The target is a PqqD family protein from the FCB group.

Target sequence: MKPKSNLRLRKIGRQYMIVNTRQENVDLSDVFTLNETAAGLWQQMIQGTTAPEELADWLCEIYEVDRETALQDVKKQLAQWKAYGLID

Starting nanobody, numbered sequentially along the chain: EVQLVESGGGLVQAGGSLRLFCAASGFRVEFFDMAWLRQAPGKRREWVATIYSDGSTNYADSVKDRFTISRDNAKNTVSLQMNSLKPEDTAIYFCARGAFFRKSRYDPEYDYWGQGTQVTVSS

Here is the predicted structure of the unmutated complex.
Amino acid sequence: MKPKSNLRLRKIGRQYMIVNTRQENVDLSDVFTLNETAAGLWQQMIQGTTAPEELADWLCEIYEVDRETALQDVKKQLAQWKAYGLID
Amino acid sequence: EVQLVESGGGLVQAGGSLRLFCAASGFRVEFFDMAWLRQAPGKRREWVATIYSDGSTNYADSVKDRFTISRDNAKNTVSLQMNSLKPEDTAIYFCARGAFFRKSRYDPEYDYWGQGTQVTVSS
């Protein structure tokens, strides 16, 4: 499970956008945006950390949260990204 | 399920102070941008302050240096300290959760809202 290779994360102000590097003109009606926590998860996956348990451990390093809550949030987010075709 | 419950509103004289609280359940406040917005009678809702997931903050110009947004991660709450209150600050104050992920720029910026708490500042 990993981010599709043609997708890049771009920071616009405080928000992050997923952009398709194979398109010069992006249809803005389907632009995906992420908050900083979601962007951090995406960047960890790009760097090779894709197991939900490892992503949850990373969240616990950054935030003072319990691992079980972090793991449930990670699994929910990965399912959503897969459903929208952003990860394989 | 996600819930946001505001408290701490009330009647206060101009120049006074109030502290609002937002109790969150069903999610961790650390993972989301959390915001306060307000709506005065006959006006549209306006943004007041945000605490971002990384802990940094931002404020509307009209409240800058008078209001402080903060977060208590152990209690899973967000608060708004309001000092030097003015009659113009009279409004219903809402706590809102910023969206973690938006599938379109047309999706709402905030995906959950509290019921609001009334703040009334007398002259």

Every structure here, and every verdict on whether binding rises, falls or holds, is computed rather than measured.

Q: Is Y52R, in the binder's CDR2, deleterious to binding of the target?

A: Yes, it is predicted to be deleterious. Tyr52 rests against the target's Arg14, while the arginine variant cannot be placed on the target with confidence. An aromatic ring is a good partner for an arginine side chain, and a second positive charge may repel it instead. The starting design remains the parent, the best design so far, on which each round builds.

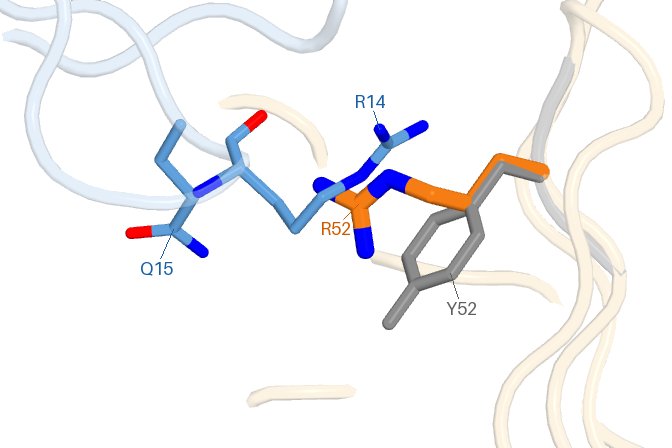
Y52R laid onto the parent's pose, with the old side chain in gray, the new one in orange, and target residues Arg14 and Gln15 in blue. Each close-up shows one of several predicted models, with close polar atoms joined by dashes; some don't hold up in repeat predictions, and the text doesn't count them.

Q: Is D54E, also in CDR2, a gain-of-affinity swap?

A: No, predicted affinity is about the same. Asp54 forms a salt bridge with the target's Arg14 and lies against the like-charged Glu36. The longer glutamate keeps both contacts and seems to ease the close approach of the negative charges, but to no evident benefit. The parent keeps Asp54.

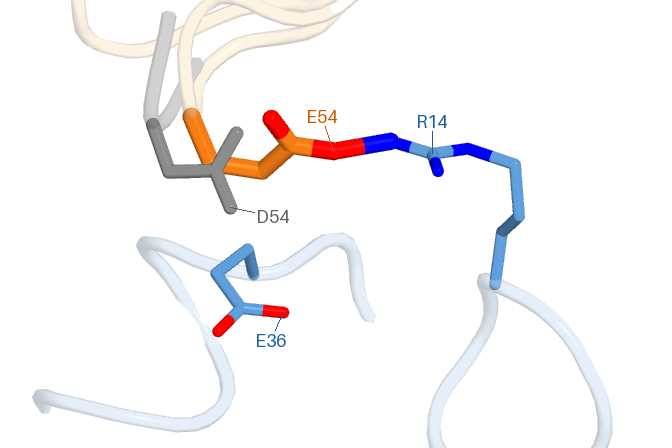
D54E beside target residues Arg14 and Glu36.

Q: What verdict would you give the CDR3 pair F101Y/Y106K?

A: Unfavourable; computed binding goes down. In the parent, Phe101 sits among the target's Phe32, Leu34, Trp81, Tyr84 and Leu86, and Tyr106 touches the target's Ser29. The variant has no reliable pose. Burying a hydroxyl in that hydrophobic patch could be costly, but the lysine may share the blame. Neither swap is kept.

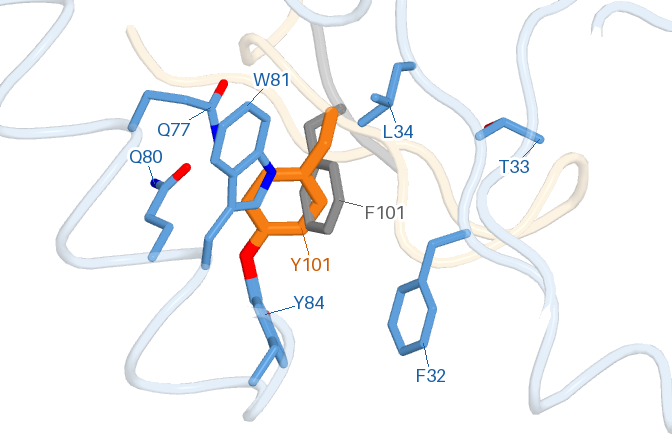
F101Y among target residues including Phe32, Leu34, Trp81 and Tyr84.

Q: Can you tell what Y52L/S53M in CDR2 does to affinity?

A: It lowers predicted affinity. The pair removes the ring that meets the target's Arg14 and the serine hydroxyl that hydrogen-bonds to its Thr37. Two nonpolar side chains plausibly suit these polar partners less well, although the variant's placement is too uncertain to show it. The parent stands.

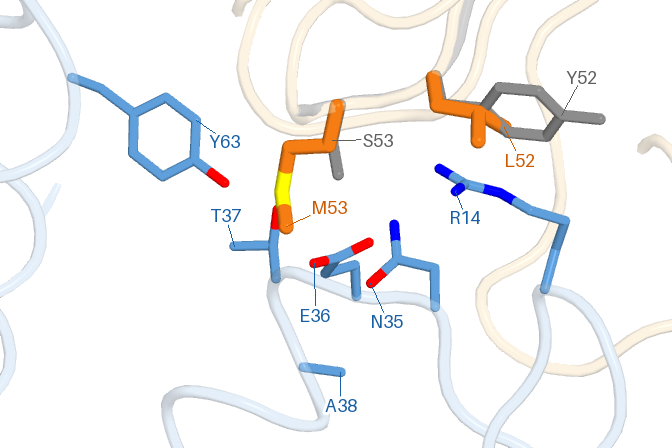
Y52L/S53M laid onto the parent's pose, near target residues Arg14, Asn35, Glu36 and Thr37.

Q: Rank R28T/Y106R against the parent: which binds more strongly?

A: The variant is predicted to be stronger. In CDR1, Arg28 lies against the target's Val65 and Thr69; Thr28 keeps the Val65 contact and hydrogen-bonds to the target's Asp73 through both backbone and side chain. In CDR3, Arg106 retains tyrosine's contact with the target's Ser29, adds a hydrogen bond to it, and forms salt bridges with the target's Asp27 and Asp30.

Elsewhere, the binder's Gly26 gains a backbone hydrogen bond to target Lys76, and its Arg102 gains hydrogen bonds to target Gln15 and Thr33. Both swaps appear to suit their acidic neighbours, so neither takes sole credit. Both enter the new parent.

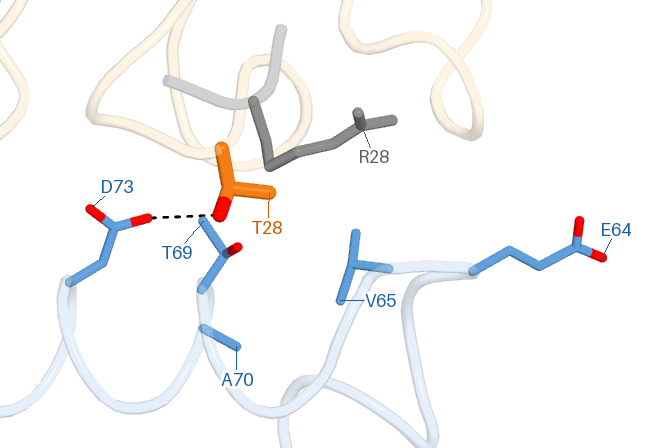
R28T with target residues including Val65, Thr69 and Asp73.

Q: Would F31N in CDR1 make the binder better?

A: Probably not; it looks far worse in the prediction. Phe31 nestles among the target's Thr37, Leu59, Tyr63, Val65, Ala70 and Asp73, while its backbone bonds to Asn35 and Thr37. No dependable pose emerges with asparagine, which is probably too small and polar for this largely hydrophobic pocket. Phe31 stays.

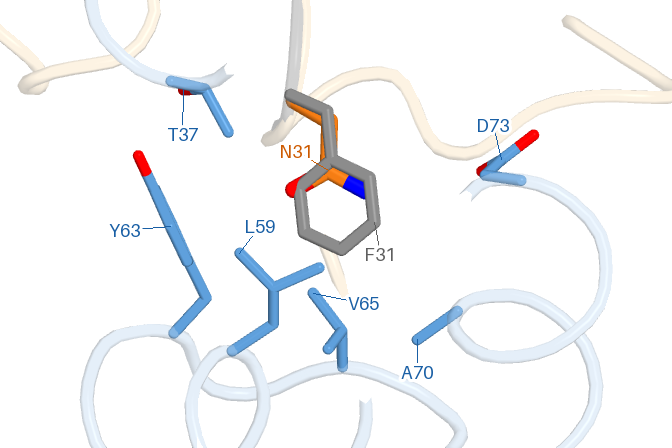
F31N laid onto the parent's pose, among target residues including Leu59, Tyr63 and Val65.

Q: Is Y52L/R105K, spanning CDR2 and CDR3, deleterious to binding?

A: Yes, modelled binding weakens. Leu52 only grazes the target's Arg14. Arg105 contacts the target's Met17, Ser29 and Thr33 and pairs backbones with Ser29, whereas Lys105 finds no lasting partner.

CDR3 seems to shift: Lys103 gains a salt bridge to target Asp30 and Ser104 a backbone bond to target Val31, but Arg102 and Arg106 lose side-chain hydrogen bonds. Even a swap that preserves charge need not preserve contacts. Either change could explain the decline, and both are dropped.

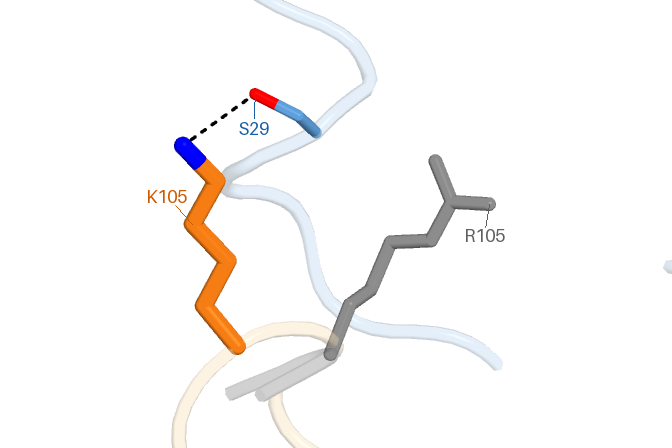
R105K near target Ser29, with the parent laid onto the variant's pose.

Q: Is F100M in CDR3 a gain-of-affinity swap?

A: Yes, predicted affinity improves greatly. Like Phe100, Met100 pairs backbones with the target's Asn35 and lies against Asn35, Thr37 and Ala38. It gives up the target's Leu41 and Gln77, and the binder's Gly26, Phe31 and Arg102 lose hydrogen bonds, so the contacts do not explain the gain. A flexible chain may simply fit here with less strain than a rigid ring. Met100 joins the parent.

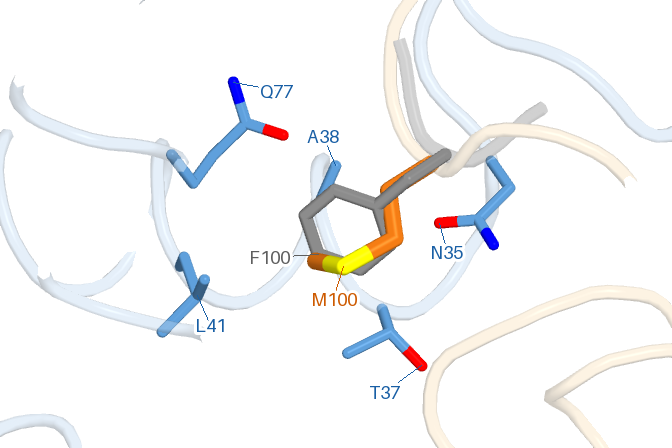
F100M with target residues Asn35, Thr37, Ala38, Leu41 and Gln77.

Q: What verdict would you give T28L in CDR1?

A: Unfavourable; predicted binding falls sharply. Leucine loses threonine's hydrogen bonds to the target's Asp73 and merely brushes Tyr63, Glu64 and Val65. Among other shifts, the binder's Phe31 loses touch with target Val65, and its Ser53 no longer bonds to target Thr37. This lone swap suggests that a small hydrogen-bonding side chain helps seat the loop. Thr28 stays.

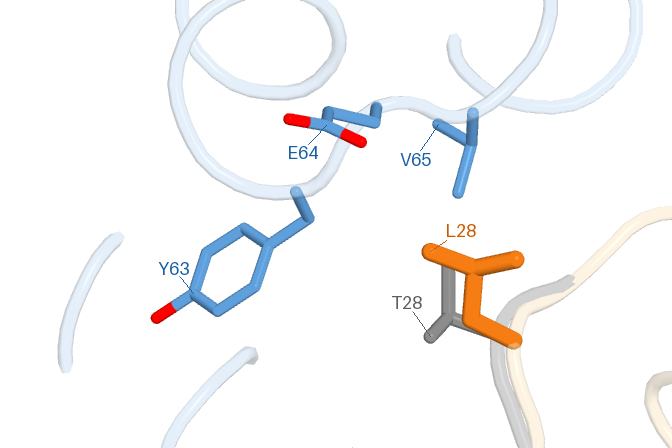
T28L near target residues Tyr63, Glu64 and Val65, with the parent laid onto the variant's pose.

Q: What does F31Q/A99S, in CDR1 and CDR3, do to affinity?

A: It lowers computed affinity by a wide margin. Ala99 has only a glancing contact with the target's Asn35, while Phe31 fills the pocket around the target's Leu59 and Tyr63. The variant yields no trustworthy pose. Given F31N, another polar amide at position 31 is the likelier cause, though A99S is not tested alone. The parent is unchanged.

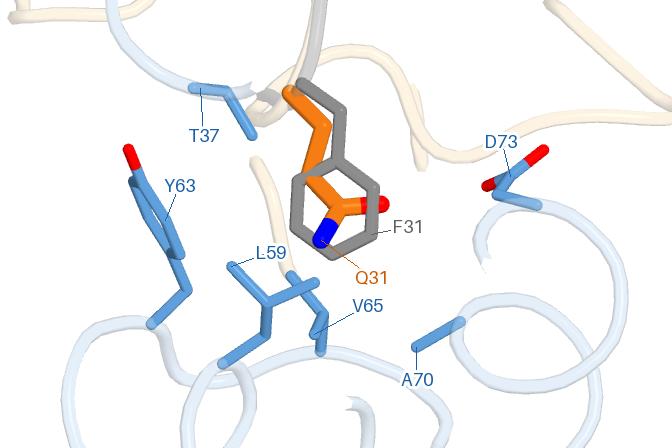
F31Q laid onto the parent's pose, with target residues including Thr37, Leu59 and Tyr63.

Q: Which binds more strongly, the E30I/K103R variant or the parent?

A: The variant appears stronger in the prediction. In CDR1, Ile30 meets the target's Tyr63 and Val65 just as glutamate does, but offers them a nonpolar surface. In CDR3, Arg103 keeps lysine's contacts with the target's Phe32 and Tyr84 and adds a hydrogen bond to Tyr84.

The binder's Phe31 and Ser104 also gain backbone bonds to target Thr37 and Val31, respectively, though Ser104 lets go of target Asp30. The binder's Ser53 trades target Thr37 for the backbone of Glu36. Either swap could be responsible, and both pass into the new parent.

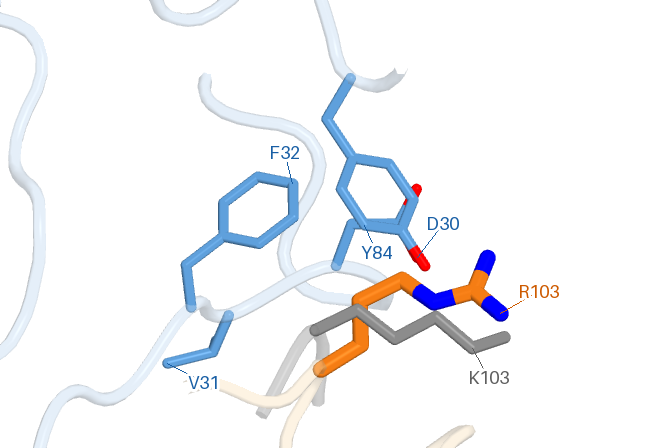
K103R with target residues Asp30, Val31, Phe32 and Tyr84.

Q: Would T28R/R102S, in CDR1 and CDR3, make the binder better?

A: Probably not; it is modelled as far worse. Arg28 gains a salt bridge with the target's Asp66 and contact with Thr69, but holds Asp73 only through its backbone, and the binder's Ile30 slips off target Val65. Ser102 preserves the backbone pairing with target Thr33 and adds a side-chain bond to it. The new bonds apparently fail to repay the loss of Thr28, Arg102 or both, and the parent keeps those residues.

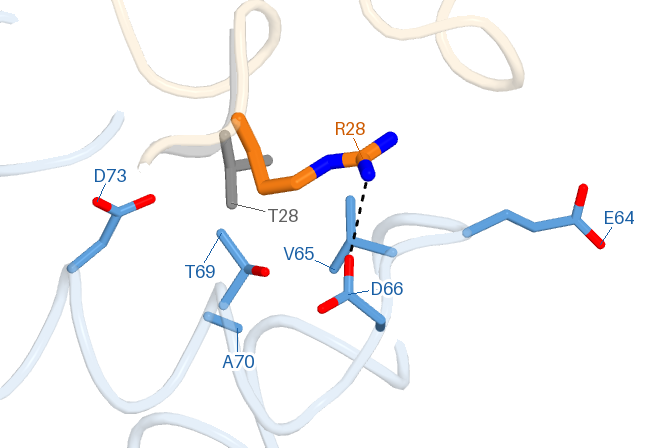
T28R with target residues including Val65, Asp66, Thr69 and Asp73.

Q: Is the CDR1 pair T28R/F32Y deleterious to binding?

A: Yes, it is expected to weaken binding. Arg28 again reaches the target's Asp66, this time with no hydrogen bond to Asp73. The binder's Phe32 hardly meets the target, whereas Tyr32 supplies its own bond to Asp73. That might explain why the drop is smaller than in the previous round, but so might the presence of Arg102. Neither swap is adopted.

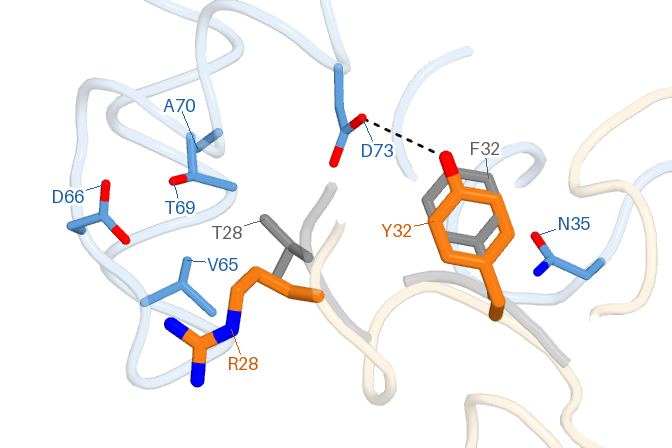
T28R/F32Y with target residues including Asn35, Asp66 and Asp73.

Q: Does D33S/S56A, in CDR1 and CDR2, bring a gain in affinity?

A: No, computed affinity is essentially unchanged. Binder position 33 only skims the target's Asn35 with either residue. Ala56 cannot make serine's hydrogen bond to the target's Arg14, and the binder's Ser53 loses its bond to target Glu36. These bonds appear to matter little, unless the swaps offset each other. The parent stays as it is.

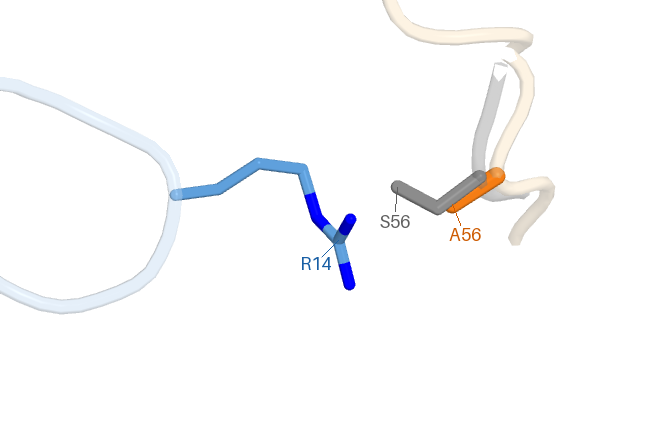
S56A beside target Arg14.

Q: What verdict would you give F31S/D33Y in CDR1?

A: Unfavourable; modelled binding goes down. Ser31 keeps the backbone bonds to the target's Asn35 and Thr37, but of the pocket that holds phenylalanine it touches only Thr37. Tyr33 makes just fleeting contact with the target's Gln15 and Asn35. The vacated pocket is the likely cost, suggesting that backbone bonds cannot stand in for the ring. The pair is set aside.

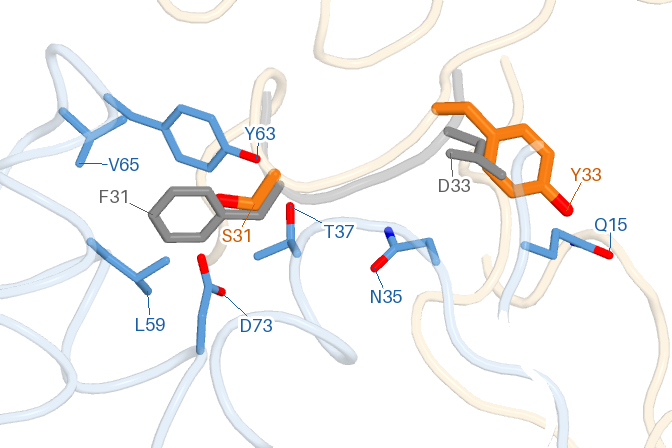
F31S/D33Y with target residues including Gln15, Asn35, Thr37 and Tyr63.

Q: Can you tell what F31V/F101V, in CDR1 and CDR3, does to affinity?

A: It lowers predicted affinity steeply. Val31 keeps its backbone bonds and touches the target's Thr37 and Tyr63, but misses Leu59, Val65, Ala70 and Asp73. Val101 retains the target's Phe32, Leu34, Trp81 and Tyr84 while losing Gln77, Gln80 and Leu86. Valine is hydrophobic but probably too short, though the loss cannot be divided between the sites. Both phenylalanines stay.

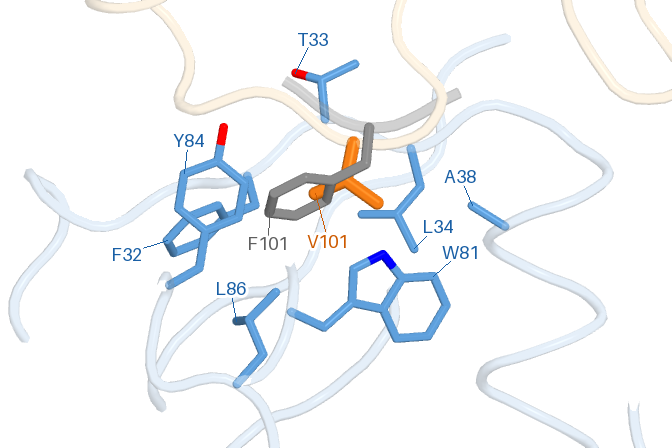
F101V among target residues including Phe32, Leu34, Trp81, Tyr84 and Leu86.

Q: Rank M100F in CDR3 against the parent: which binds more strongly?

A: The parent is predicted to bind far more strongly. Both residues pair backbones with the target's Asn35 and now touch Thr37, Ala38 and Gln77, and phenylalanine reaches Leu41 as well. Again the contacts do not account for the result, although the ring may crowd the site. The preference for methionine holds in both directions and in different backgrounds, and Met100 stays.

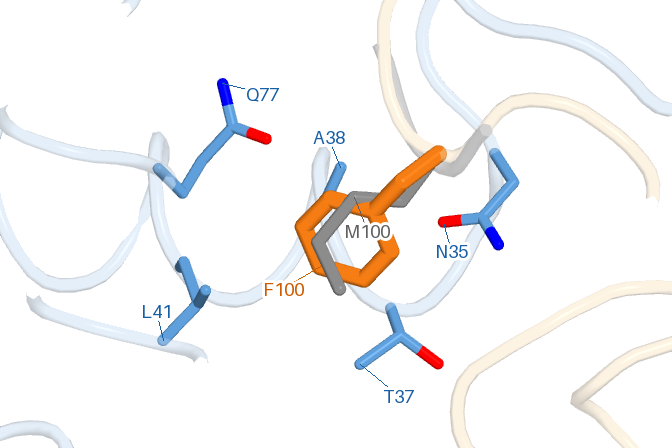
M100F with target residues Asn35, Thr37, Ala38, Leu41 and Gln77.

The best design overall carries R28T/E30I/F100M/K103R/Y106R. It has a confidently modelled interface and is predicted to bind far better than the starting nanobody.

Its sequence: EVQLVESGGGLVQAGGSLRLFCAASGFTVIFFDMAWLRQAPGKRREWVATIYSDGSTNYADSVKDRFTISRDNAKNTVSLQMNSLKPEDTAIYFCARGAMFRRSRRDPEYDYWGQGTQVTVSS

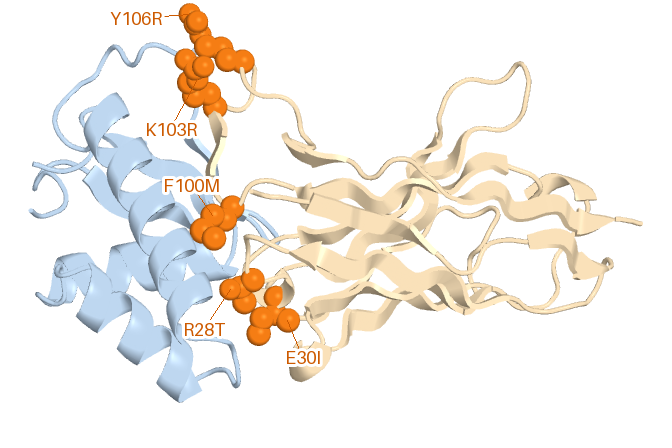
The whole final complex, with the target in pale blue, the binder in pale orange, and the side chains that differ from the start as orange spheres.

Against this target, the predictions favour hydrophobic anchors in CDR1 and CDR3. The binder's Phe31 fills the pocket lined by the target's Leu59, Tyr63, Val65 and Ala70. Its Phe101 covers the patch around the target's Phe32, Leu34, Trp81 and Tyr84, although the evidence there comes only from paired swaps. Position 100 does much better with flexible methionine than with phenylalanine, and position 28 with threonine, which can hydrogen-bond to the target's Asp73. The backbone of CDR3 also pairs with the target's Val31, Thr33 and Asn35.

Around that core, the favoured binder has nonpolar Ile30 against target Tyr63 and Val65, Arg103 beside target Tyr84, and Arg106 facing target Asp30, each introduced as part of a pair. It keeps aromatic Tyr52 against target Arg14, along with its own Arg102 and Arg105. Binder positions 33, 54 and 56 appear to tolerate modest changes.

The predictions argue against small or polar residues at 31, leucine or arginine at 28, phenylalanine at 100 and arginine at 52, and more tentatively against leucine at 52 and valine or tyrosine at 101. An added contact or salt bridge is not enough reason to expect tighter binding, since how well a side chain fits its site seems to matter more.